Reshaping a nanobody against a Desulfurobacterium TNase-like protein

This site on a TNase-like domain-containing protein from Desulfurobacterium poses a mixed chemical problem. Oily and aromatic side chains lie among glutamates and arginines, so a binder must cover nonpolar surface while accommodating charges that are otherwise comfortable in water.

Target sequence: MEGKIKTVRTIFKNGVFEPMENINLPEGSEAVVVFLEVPIFEKKPSWWDEVSGDENWKRALNRLVERIKEIVIPEELKLIDREGEREVIIILEGDETAFLRTLMEAGYHIYKTTGIFFPIQVISRKRLKRWQEFDREISRLIRDGISLL

Starting nanobody: DVQLVESGGGLVQAGGSLRLSCAASGFTFFVYHMYWGRQAPGKGREWVSGIRNFGNRKAYASSVKGRFTISRDNAKNTLYLQMNNLKPEDTALYYCVKSFYWFINPELFDEELNYWGQGTQVTVSS

All structures and effects on binding here are a prediction model's plausible guesses, not measurements. Numbering is sequential along each chain, following no antibody scheme. Mutated residues always belong to the binder, and their contact partners to the target.

1. The first variant changes tyrosine 32 to valine, tyrosine 101 to asparagine and tryptophan 102 to methionine. In CDR1, Tyr32 grazes target Arg101 and Glu105. In CDR3, Tyr101 hydrogen-bonds to Glu96 and Arg127 and rests against Arg127 and Trp131, while the Trp102 backbone bonds to Gln121. The predicted loss is large. No reliable pose emerges, so contacts cannot explain it.

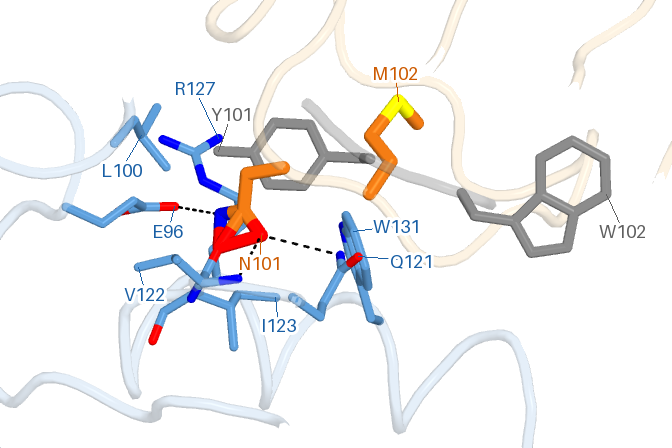
Tyrosine 101 to asparagine and tryptophan 102 to methionine, with old side chains gray, new ones orange and target residues, including Glu96, Gln121 and Arg127, blue. The close-ups each come from a single predicted structure, whose polar contacts are dashed; the text goes by what most predictions agree on, which may be fewer bonds.

2. Mutating tyrosine 101 to glutamine alone alters the partner of target Glu96, Arg127 and Trp131. This is expected to hurt. Glutamine keeps only the Glu96 hydrogen bond, suggesting that the ring's other contacts matter.

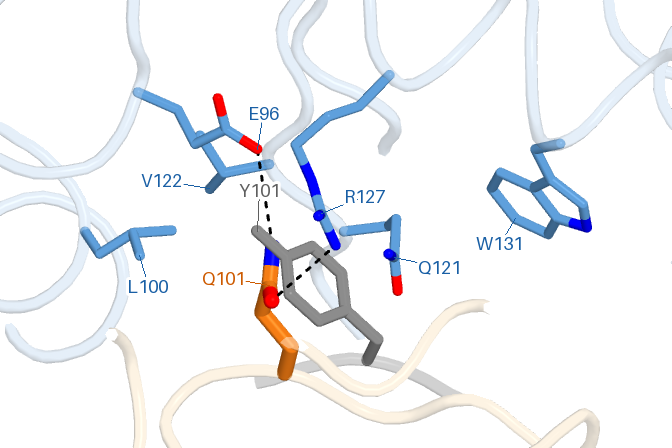
Tyrosine 101 to glutamine, near target Glu96, Arg127 and Trp131.

3. Changing tyrosine 101 to isoleucine offers those same partners a nonpolar side chain. It is predicted to diminish binding. Isoleucine touches Ile123 instead, so hydrophobicity alone seems insufficient.

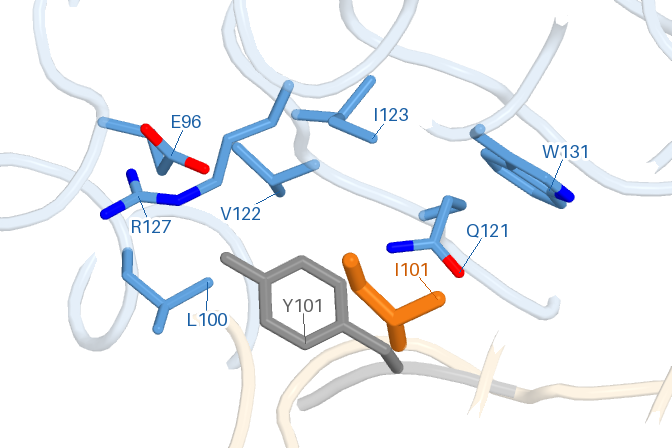
Tyrosine 101 to isoleucine, near target Glu96, Ile123 and Arg127.

4. In CDR2, phenylalanine 54 to glycine removes a ring lying against target Phe117. The result is a predicted gain, and this becomes the running best. Glycine only brushes Phe117, but binder Arg52 now meets Pro119, and binder Tyr101 meets Leu100. Less bulk may let the loops settle better.

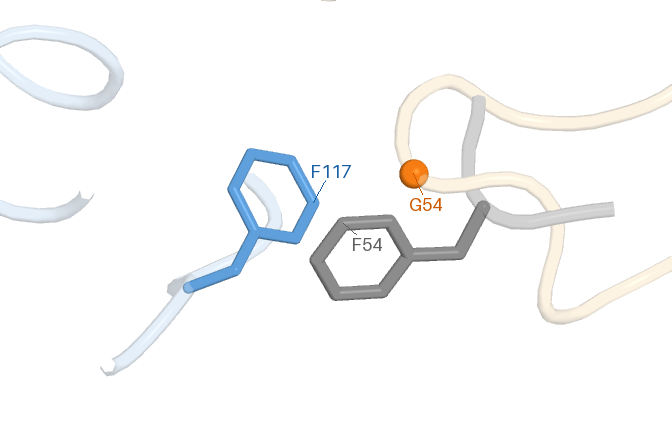
Phenylalanine 54 to glycine, beside target Phe117.

5. Next come phenylalanine 30 to proline, phenylalanine 100 to valine and tyrosine 101 to aspartate. Phe30 touches target Tyr108, Tyr111 and Phe117; Phe100 covers Leu100, Arg101 and Met104; Tyr101 links Glu96 and Arg127. The combination is expected to hurt. Asp101 bonds to Gln121 and pairs with Arg127, but Pro30 keeps only Tyr108 and Val100 only Leu100. Lost packing may outweigh the new polar contacts.

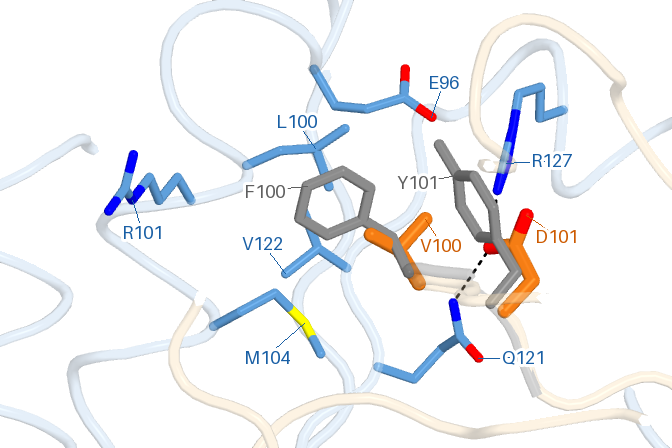
Tyrosine 101 to aspartate and phenylalanine 100 to valine, near target Leu100, Gln121 and Arg127.

6. In CDR3, leucine 108 to tryptophan enlarges a residue touching target Trp131 and Phe134. Predicted binding is about the same, and the running best stands. Tryptophan lies against Arg127 and Arg130, apparently an even trade.

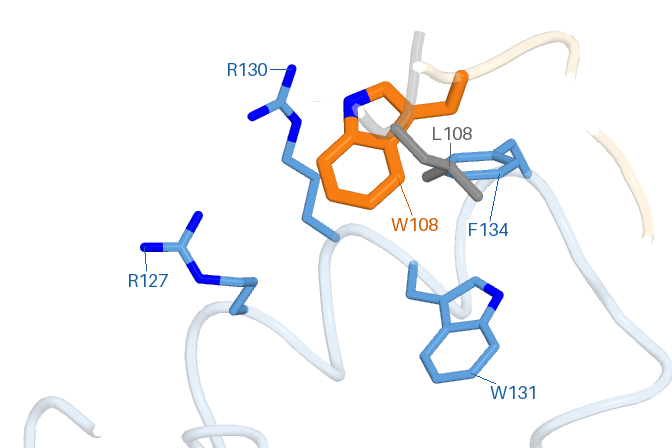
Leucine 108 to tryptophan, near target Arg127, Arg130, Trp131 and Phe134.

7. This variant combines glycine 54 to asparagine, tyrosine 101 to asparagine and leucine 113 to isoleucine. Gly54 skims target Phe117, Tyr101 links Glu96 and Arg127, and Leu113 touches Leu100. A large predicted loss follows. Asn54 still skims Phe117 and Ile113 adds Thr97, while Asn101 turns to Gln121 and Val122, and binder Trp102 loses its Gln121 bond. Disrupted CDR3 contacts are a plausible cause.

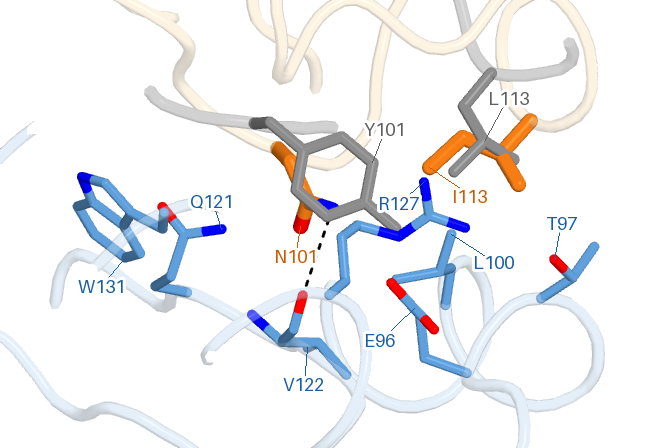
Tyrosine 101 to asparagine and leucine 113 to isoleucine, near target Thr97, Leu100 and Gln121.

8. The mutations are phenylalanine 30 to tryptophan, arginine 52 to leucine and glutamate 107 to aspartate. Phe30 sits against the target's aromatic cluster, Arg52 forms salt bridges with Glu85 and Glu87, and Glu107 contacts Arg130 and Phe134. Together they are predicted to diminish binding sharply. Trp30 keeps the cluster, but Leu52 retains only Pro119 and Asp107 only Phe134. The missing salt bridges may matter most.

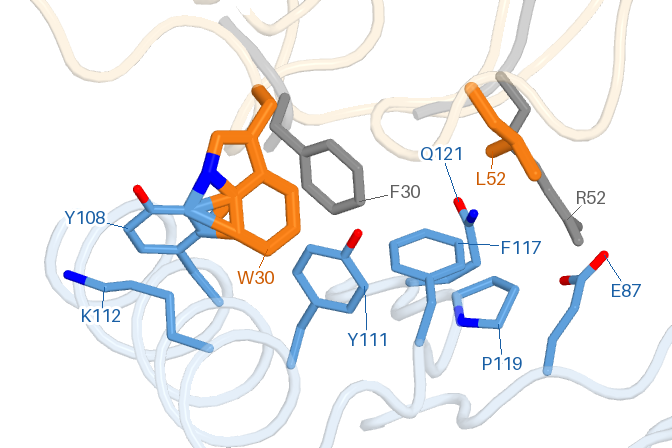
Phenylalanine 30 to tryptophan and arginine 52 to leucine, near target Glu87, Tyr108, Phe117 and Pro119.

9. Leucine 108 to phenylalanine revisits the contact with target Trp131 and Phe134. Little change is predicted, so leucine stays. The ring keeps Trp131 and exchanges Phe134 for Arg130, perhaps covering comparable surface.

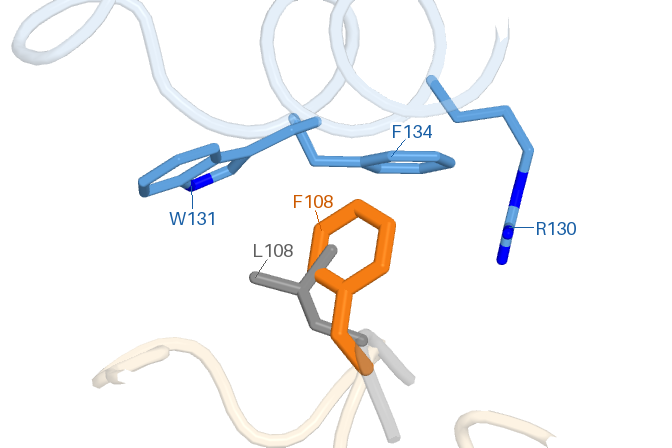
Leucine 108 to phenylalanine, near target Arg130, Trp131 and Phe134.

10. Phenylalanine 30 to leucine accompanies phenylalanine 100 to tyrosine and isoleucine 104 to serine. Phe30 meets the aromatic cluster, Phe100 covers target Leu100, Arg101 and Met104, and Ile104 lacks a stable partner. The set is predicted to boost binding and is carried forward. Leu30 keeps the cluster, Tyr100 gives up Met104 but bonds to Gln121 through its backbone, and Ser104 hydrogen-bonds to Asp135. Binder Tyr32 also bonds to Glu105. The added hydrogen bonds probably contribute, though no mutation is isolated.

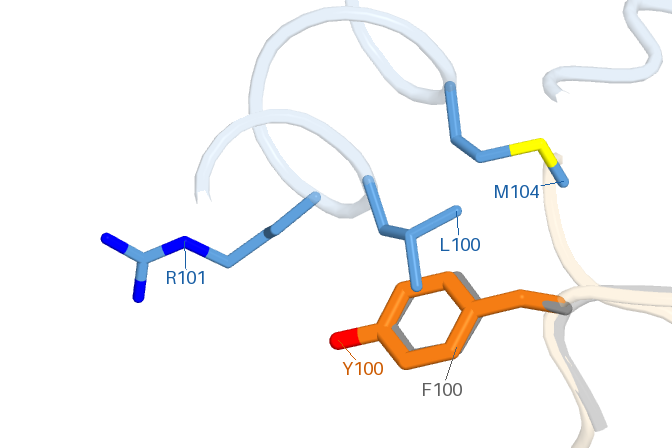
Phenylalanine 100 to tyrosine, near target Leu100, Arg101 and Met104.

11. Now come tyrosine 32 to isoleucine, arginine 57 to tyrosine and tyrosine 100 to isoleucine. Tyr32 contacts target Met104 and Glu105, Arg57 pairs with Glu83 and Glu85, and Tyr100 contacts Leu100, Arg101 and Gln121. This is expected to hurt greatly. The binder cannot be placed confidently, leaving the cause unresolved.

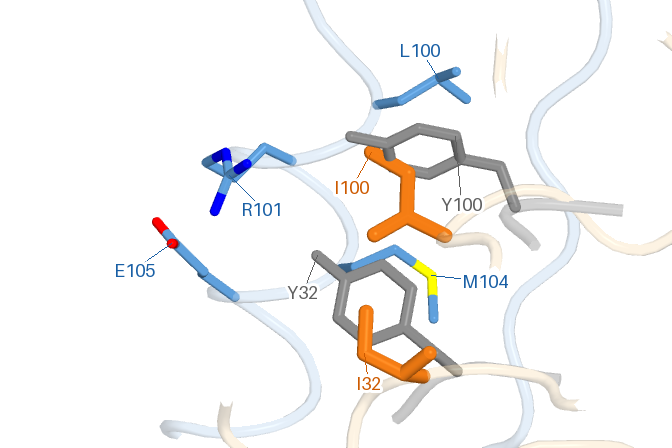
Tyrosine 100 to isoleucine and tyrosine 32 to isoleucine, near target Leu100, Met104 and Glu105.

12. Glutamate 111 to aspartate shortens a CDR3 side chain with no consistent partner. Predicted binding holds level, and the mutation is not kept. Asp111 forms a salt bridge with target Arg127, perhaps offset by the cost of shedding water.

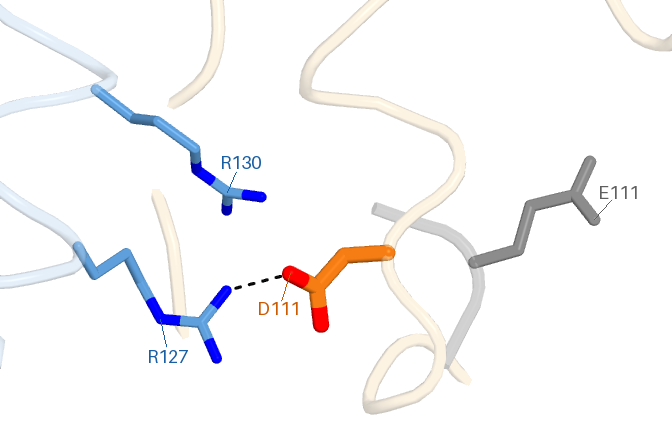
Glutamate 111 to aspartate, near target Arg127 and Arg130.

13. This variant changes asparagine 53 to isoleucine, tryptophan 102 to methionine and asparagine 105 to valine. Asn53 touches target Phe117 and Pro119, Trp102 bonds to Gln121, and Asn105 bonds to the Phe134 backbone. The predicted loss is large. Met102 keeps its backbone bond and adds Arg82 and Glu87, but Ile53 loses Pro119, Val105 merely touches Phe134, and binder Tyr101 leaves Trp131. The new packing apparently cannot compensate.

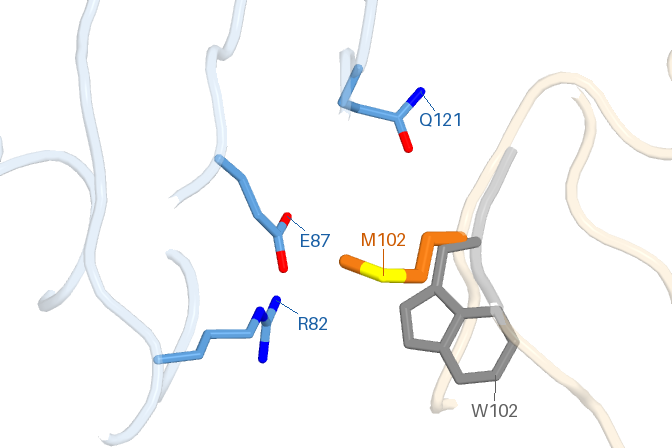
Tryptophan 102 to methionine, near target Arg82, Glu87 and Gln121.

14. Leucine 108 to isoleucine shifts a methyl branch beside target Trp131 and Phe134. The predicted effect is about neutral, and the running best stands. Both contacts persist, again suggesting tolerance of different hydrophobic shapes.

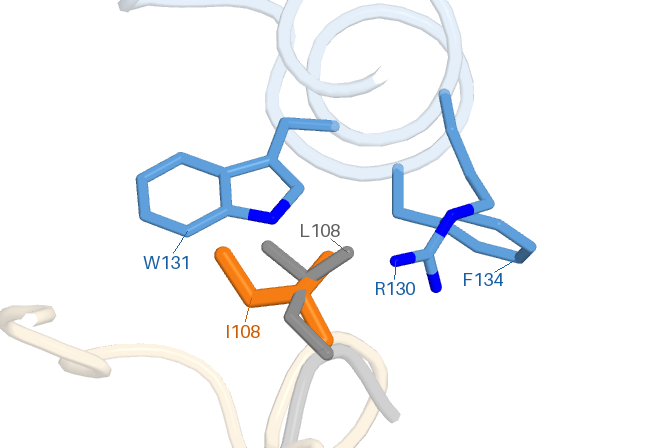
Leucine 108 to isoleucine, near target Trp131 and Phe134.

15. Arginine 52 to glutamate comes with arginine 57 to glycine and glutamate 107 to valine. Between them, the arginines pair with target Glu83, Glu85 and Glu87, while Glu107 touches Phe134. The variant is predicted to diminish binding greatly. Val107 keeps Phe134, but Gly57 loses contact and Glu52 faces Glu85 and Glu87, probably turning attraction into repulsion.

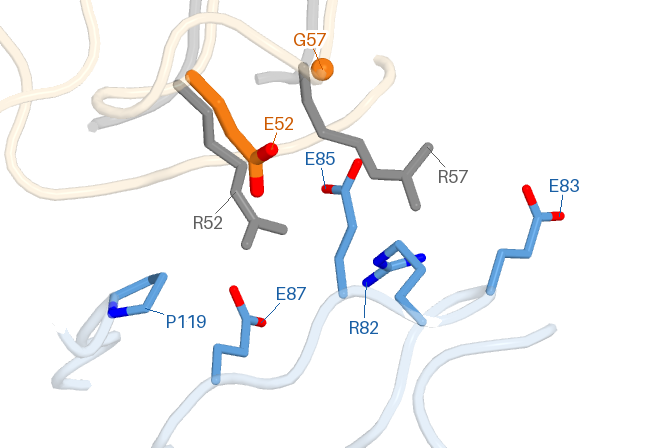
Arginine 52 to glutamate and arginine 57 to glycine, near target Glu83, Glu85 and Glu87.

16. Within CDR3, the mutations are tyrosine 101 to arginine, glutamate 107 to phenylalanine and leucine 108 to lysine. Tyr101 contacts target Glu96, Leu100, Arg127 and Trp131, Glu107 touches Phe134, and Leu108 touches Trp131 and Phe134. They are expected to hurt severely. Arg101 of the binder pairs with Glu96 but approaches the positive Arg127, while Phe107 and Lys108 disengage. Repulsion and lost packing may both contribute.

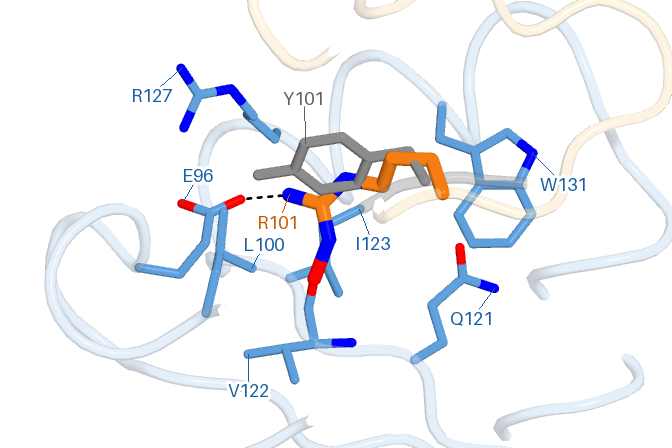
Tyrosine 101 to arginine, near target Glu96, Ile123 and Arg127.

17. Threonine 28 to isoleucine joins histidine 33 to asparagine and glutamate 111 to aspartate. In CDR1, Thr28 touches target Tyr108 and His33 grazes Met104, Ile120 and Gln121; Glu111 has no lasting partner. The set is expected to help and becomes the running best. Ile28 lies against Glu105 and Tyr108, Asn33 brushes Met104, and Asp111 takes over the Arg127 salt bridge from binder Asp110. Since Asp111 alone is neutral, the gain probably involves one or both CDR1 mutations.

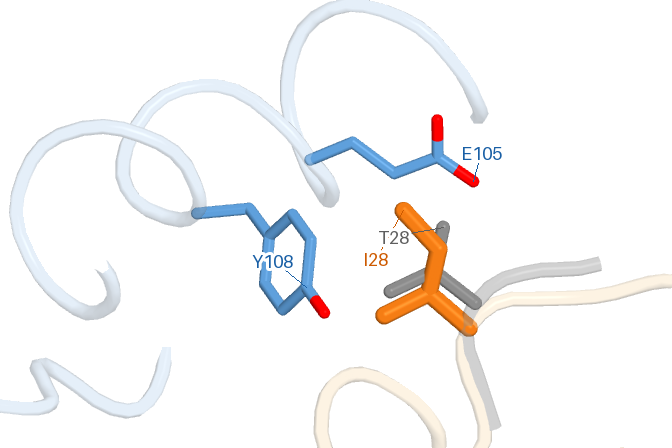
Threonine 28 to isoleucine, near target Glu105 and Tyr108.

The overall best is variant 17, which also carries the mutations of variants 4 and 10. It shows a large predicted gain over the start, with a confidently modelled interface.

Final nanobody: DVQLVESGGGLVQAGGSLRLSCAASGFIFLVYNMYWGRQAPGKGREWVSGIRNGGNRKAYASSVKGRFTISRDNAKNTLYLQMNNLKPEDTALYYCVKSYYWFSNPELFDDELNYWGQGTQVTVSS

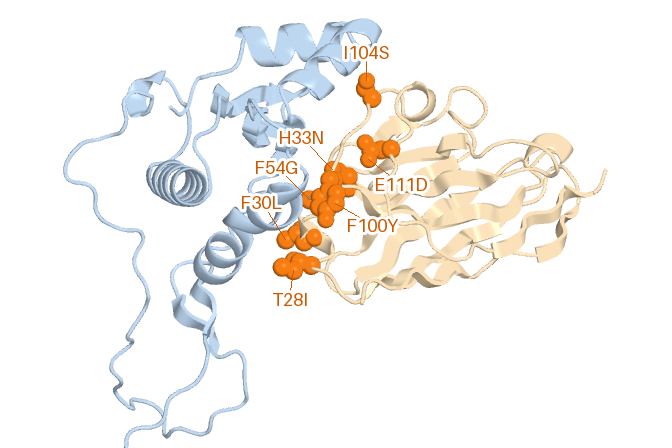
The final complex, with the target pale blue, the binder pale orange and side chains that differ from the start as orange spheres.

The predictions favor a CDR3 built around binder Tyr101, whose hydroxyl and ring together suit target Glu96, Leu100, Arg127 and Trp131. Beside it, binder Tyr100 and Trp102 offer backbone hydrogen bonds to Gln121, and the small, polar Ser104 reaches Asp135. In CDR2, they favor arginines at 52 and 57 facing the target's acidic strand, with glycine at 54. In CDR1, the favored design has aliphatic residues at 28 and 30 against the target's aromatics, and Tyr32 bonding to Glu105, though these positions are never varied alone. Binder position 108 accepts several hydrophobic side chains.

The predictions argue against replacing binder Tyr101 and, on the evidence of combined mutations, against removing the CDR2 arginines, bringing an acid up to the target's glutamates, or trading hydrogen-bonding side chains for purely oily ones.